Side-chain changes in a minibinder for a DUF1491 protein

A phenylalanine projected from a strand of the target, a DUF1491 domain-containing protein from Hyphomicrobiales, and the helices of a 64-residue minibinder gathered around its ring. All structures here were modeled, so read every effect on binding as a prediction, not a measurement.

Target sequence: MTARITSALFVAQLTRRVFADGSFAAVERKGAEAAGAIFIVTRTRMGEVKLFSPAIQALAGDDGERRFMAEIIADDATLSLRWEREARFDPDFWVVEIETDAPERYLLIAED

Starting binder: MTFEEVDKMDLQELKYQSMKVSRKIEEKRKEEIMREARKLGAFQADEAGLKVLLKYLVKEVASQ

Structure prediction before any mutation:
Amino acid sequence: MTARITSALFVAQLTRRVFADGSFAAVERKGAEAAGAIFIVTRTRMGEVKLFSPAIQALAGDDGERRFMAEIIADDATLSLRWEREARFDPDFWVVEIETDAPERYLLIAED
Amino acid sequence: MTFEEVDKMDLQELKYQSMKVSRKIEEKRKEEIMREARKLGAFQADEAGLKVLLKYLVKEVASQ
Repeated sequence: MTARITSALFVAQLTRRVFADGSFAAVERKGAEAAGAIFIVTRTRMGEVKLFSPAIQALAGDDGERRFMAEIIADDATLSLRWEREARFDPDFWVVEIETDAPERYLLIAED
Repeated sequence: MTFEEVDKMDLQELKYQSMKVSRKIEEKRKEEIMREARKLGAFQADEAGLKVLLKYLVKEVASQ
């Protein structure tokens, strides 16, 4: 059974797992409950920031699982510009921040 | 922030504030606090547990 859950439920389950592991996660921007695109920002203990965006359809599996692709970003200011760009095309997206040294623990990361 | 303010927060606000406050704490000290909070059951990620956690974090920041 591979039914796809709503964006809101995915986010709630993700943040719950991070807290259960003894770390922190929070919604920085709320998107559309059912199907808003989900962007994940990870921050390491050393302060390194990574952005994970929804995988394009060619790289997404057909098993109902959400997959993500890493984007190269330089810093927090670049993230702010990225959100402005995204909002111009579709403002209903989520931004979730997770504190982790190992994003692959929580995210299915697609190979480019 | 005060403990009374923490007691009024909902689940999403507790998660958000816990993350923000924790960033004001040295990583070594944060690991100790999270270990203590785990012993008290705070990692069930429910309202009661996160209130305990956030209060510990706020107390630590106030002591620095």

That phenylalanine was target F24. The site also included F19 on a target helix and the acidic strand residues E97 and E99. Each mutant was made from and compared with the working design, the best binder predicted up to that point.

R23K, in binder helix 2, was predicted to destabilize the complex. The arginine had formed salt bridges with target E97 and E99, despite lying near positively charged target R43. Lysine kept the charge but gave no reliable pose, suggesting that arginine's broad, forked tip mattered too.

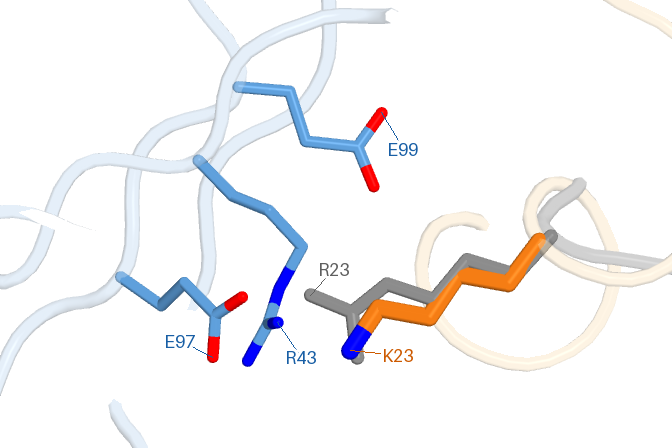
R23K overlaid on the earlier pose, with the old side chain gray, the new one orange, and target R43, E97 and E99 blue. The close-ups each come from a single predicted structure, whose polar contacts are dashed; some don't hold up in repeat predictions, and the text doesn't count them.

Y16I, also in helix 2, gave a poorer predicted binder. Tyrosine had rested against target A26. With the smaller, branched isoleucine, the binder could not be placed confidently, leaving the cause uncertain.

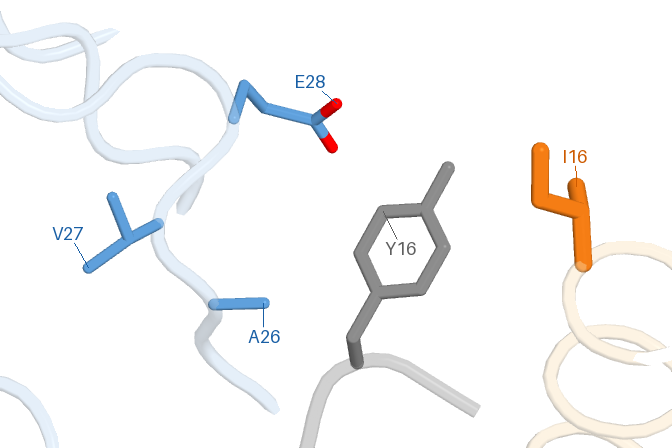
Y16I overlaid on the earlier pose, near target A26, V27 and E28.

R23Y was expected to hurt binding. A neutral tyrosine could not replace arginine's salt bridges to target E97 and E99, and no dependable pose emerged. Together with lysine, it implied that this acidic patch favored both the charge and the shape of arginine.

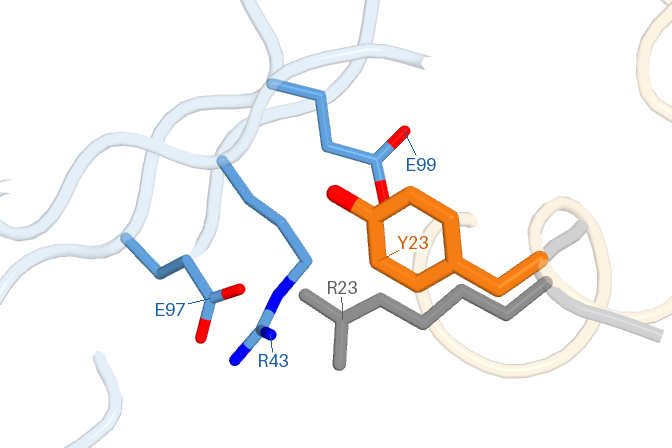
R23Y overlaid on the earlier pose, beside target R43, E97 and E99.

In helix 3, M34Q was predicted to destabilize the complex. Methionine had lain against target G22 and F24, whereas the mutant's placement was uncertain. Glutamine is similar in size, but its polar amide probably suited the aromatic surface less well.

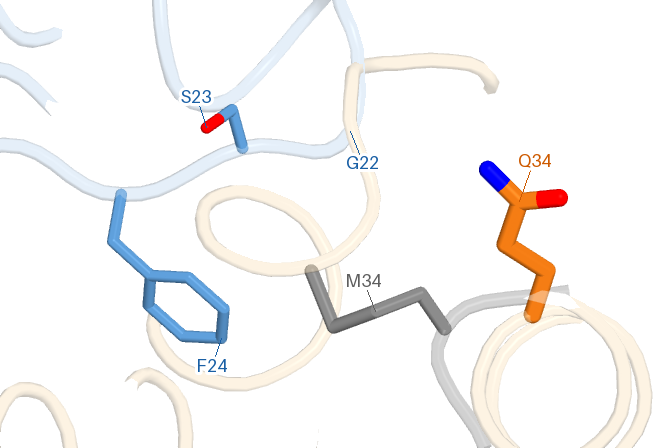
M34Q overlaid on the earlier pose, with target G22, S23 and F24.

F43L, in the loop after helix 3, produced a far better predicted binder. Phenylalanine had only grazed target F19 and A20, and leucine brushed these and G22 just as lightly. A smaller side chain may have let the loop settle, but such faint contacts did not explain so large a gain. F43L entered the working design.

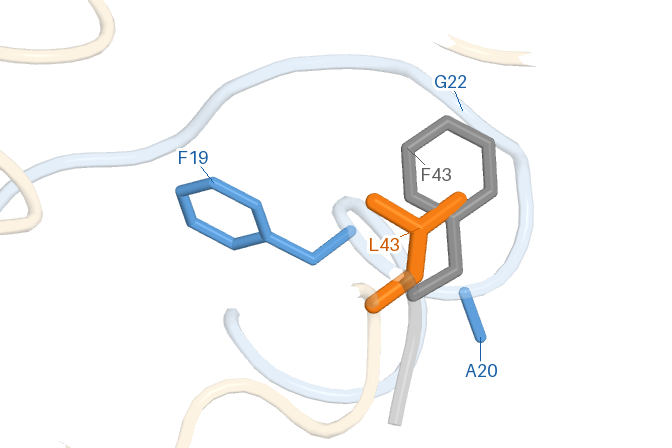
F43L beside target F19, A20 and G22.

R38L, in helix 3, was expected to hurt binding badly. Arginine had hydrogen-bonded to the backbone of target A20, while leucine merely skimmed target F19, A20 and G22. A hydrocarbon side chain cannot donate a hydrogen bond, which likely contributed to the loss.

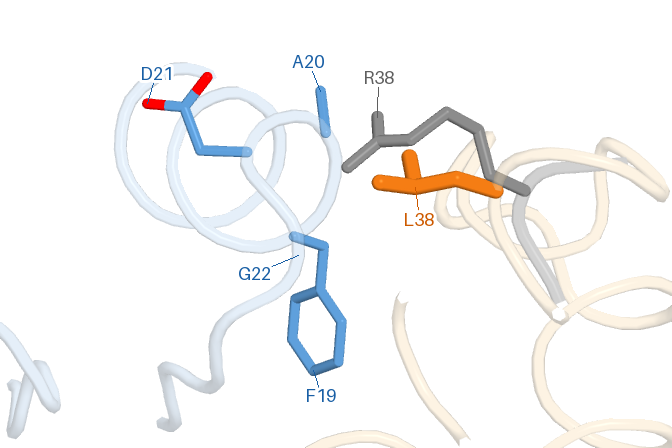
R38L near target F19, A20, D21 and G22.

Y16I, now on the design carrying F43L, made a far poorer predicted binder. Tyrosine had been in only glancing contact with target A26 and E28, yet replacing it left no trustworthy pose. Those contacts offered little explanation.

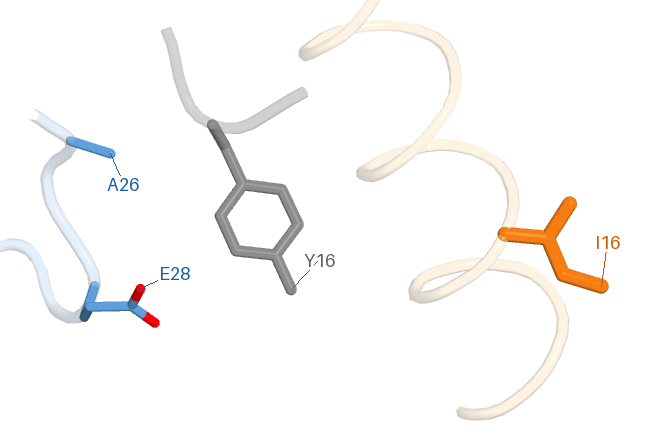
Y16I overlaid on the earlier pose, alongside target A26 and E28.

K15F, in helix 2, was predicted to destabilize the complex. Phenylalanine preserved lysine's packing against target F19 and A26 but lost its hydrogen bond to target T15. That loss apparently outweighed gains elsewhere: a salt bridge from binder K30 to target E99, and packing of binder L43 against target F19.

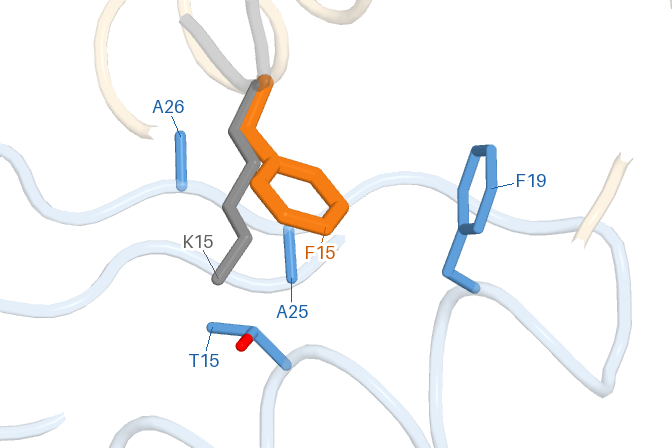
K15F with target T15, F19, A25 and A26.

K15Q was predicted to stabilize the complex. Glutamine gave up lysine's contacts with target T15 and F19, stayed against A26, and hydrogen-bonded to the backbone of target V27. Binder Q12 gained a bond to that backbone too. Amides can both donate and accept hydrogen bonds, which plausibly suited this strand. K15Q joined F43L in the working design.

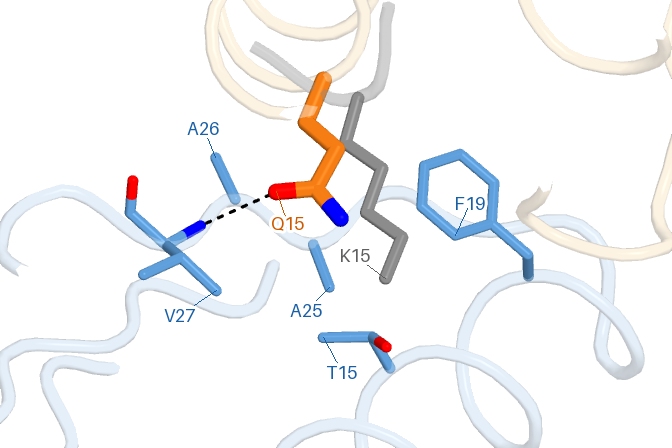
K15Q with target T15, F19, A26 and V27.

In the binder loop, A45I was expected to hurt binding severely. Alanine had nestled against target R16 and F19, and isoleucine reached T15 as well. Binder Y16 gained contact with target E28, but binder Q15 lost its bond to target V27, and binder M19 and L53 lost their packing against target A25 and F19, respectively. The extra bulk seemed to shift the wider interface.

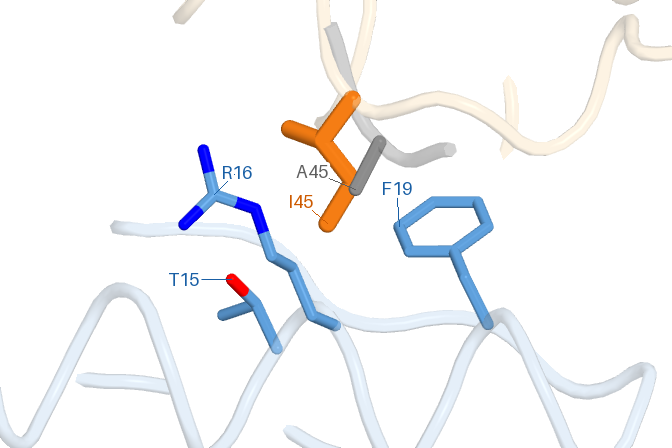
A45I beside target T15, R16 and F19.

A45D yielded a far poorer predicted binder. Aspartate traded alanine's packing for a salt bridge with target R16. Binder R23 and Q44 picked up contacts with target R43 and F19, respectively, but binder R38 lost its bond to target A20. As with isoleucine, a local gain came with a loss elsewhere, suggesting room for only a small side chain.

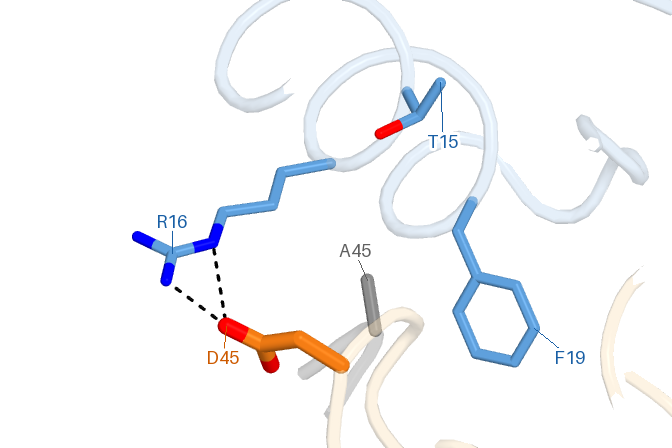
A45D beside target T15, R16 and F19.

E27A, in helix 3, left predicted binding about the same. Glutamate had leaned on target R45, and alanine made no lasting contact with the target, so that interaction probably contributed little. The working design kept E27.

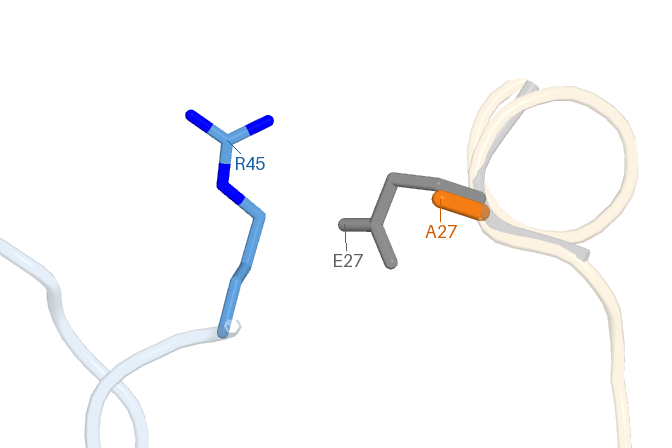
E27A near target R45.

L57S, in helix 4, was predicted to destabilize the complex greatly. Leucine had pressed against target F24, and the serine mutant had no convincing pose. A short, polar side chain likely left a gap in the hydrophobic cover around the ring.

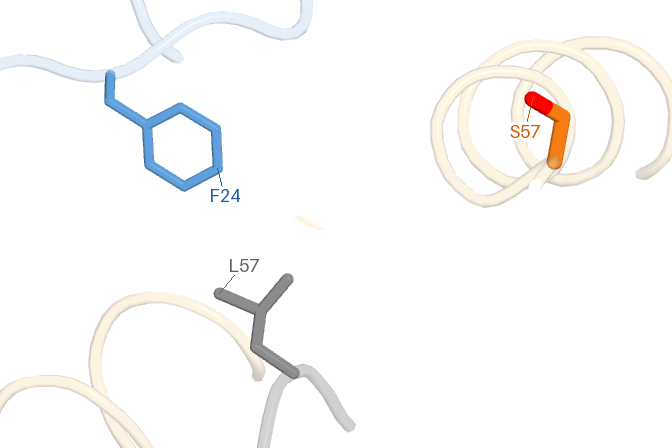
L57S overlaid on the earlier pose, next to target F24.

With R38H, the design became a poorer predicted binder. Histidine retained the hydrogen bond to the backbone of target A20 and even packed against that residue, so the contacts did not account for the decline. Arginine's reach or positive charge may also have mattered, since leucine lacks both and histidine is shorter and mostly neutral.

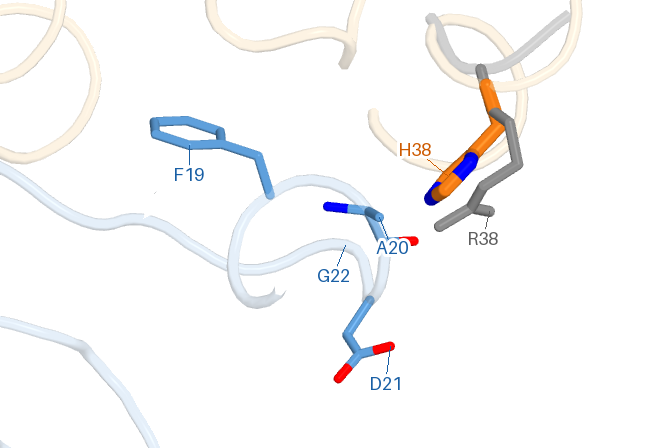
R38H near target F19, A20, D21 and G22.

S18T, in helix 2, was expected to make little difference. Serine and threonine both sat against target F24, and the added methyl group appeared to be tolerated without benefit. S18 stayed in the working design.

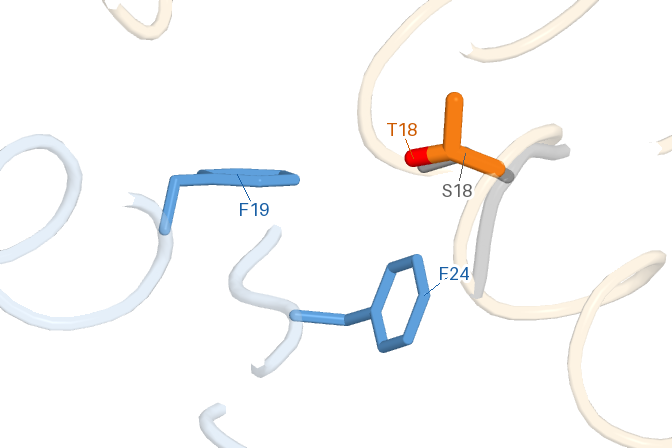
S18T with target F19 and F24.

Y16I, on the design carrying F43L and K15Q, was expected to help binding. Where tyrosine had scarcely reached target A26, isoleucine packed against target E28, and binder M34 gained contact with target S23. Only K15Q distinguished this background from the one in which Y16I had fared far worse. The hydrogen bonds from binder Q12 and Q15 may have positioned helix 2 so that isoleucine could fit. Y16I was carried forward.

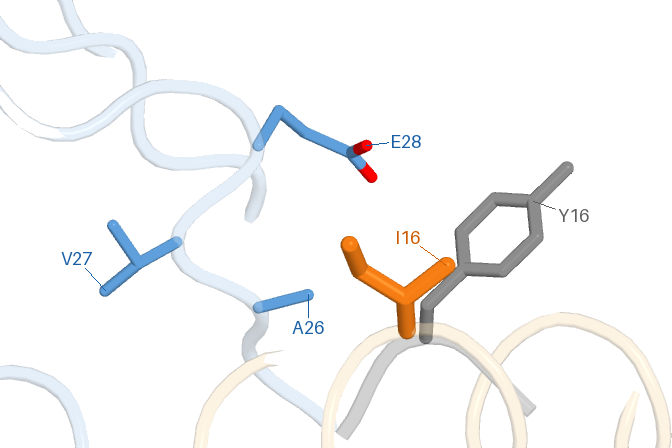
Y16I beside target A26, V27 and E28.

L43M, in the loop, was predicted to destabilize the complex. Leucine had made only light contact with target F19, A20 and G22, whereas methionine packed against F19. Closer contact did not explain the setback, though ordering a more flexible side chain may have carried a cost. Leucine was retained.

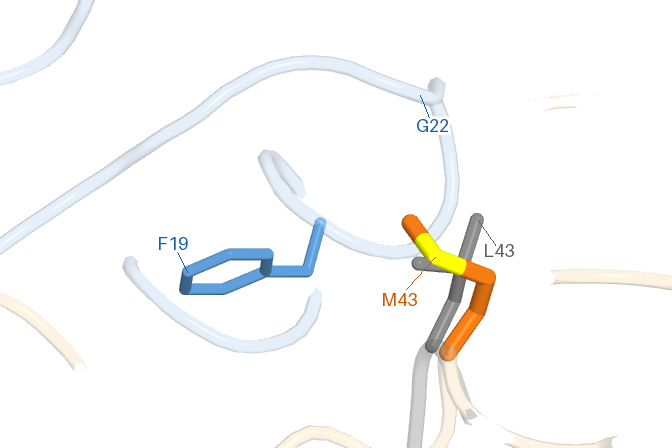
L43M beside target F19 and G22.

The best design combined K15Q, Y16I and F43L. It was a far better predicted binder than the start, and its interface was modeled with confidence.

Final binder: MTFEEVDKMDLQELQIQSMKVSRKIEEKRKEEIMREARKLGALQADEAGLKVLLKYLVKEVASQ

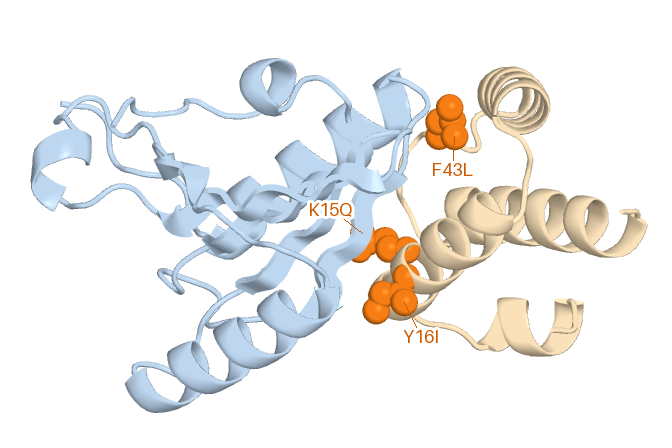
The final complex, with the target pale blue, the binder pale orange, and the side chains changed by K15Q, Y16I and F43L as orange spheres.

Overall, the predictions favored a binder that covered the target's aromatic rings with nonpolar side chains. Binder M34 and L57 lay against target F24, and polar replacements at either position were disfavored. Binder M19 also met F24, and binder L50 and L53 met target F19, although these positions were never varied. In the binder loop, the predictions preferred leucine at 43 over phenylalanine or methionine, and a small alanine at 45 over added bulk or negative charge.

Around that hydrophobic center, they favored specific polar groups on the binder: arginine at 23 for target E97 and E99, arginine at 38 for the backbone of target A20, and glutamine at 15 for the backbone of target V27. Isoleucine at binder position 16 was favored only with Q15 present, while positions 18 and 27 tolerated the changes tried. The predictions argued against swapping either arginine, even for a residue that kept its charge or hydrogen bond, and against gaining a local contact at the expense of hydrogen bonds to the target's backbone.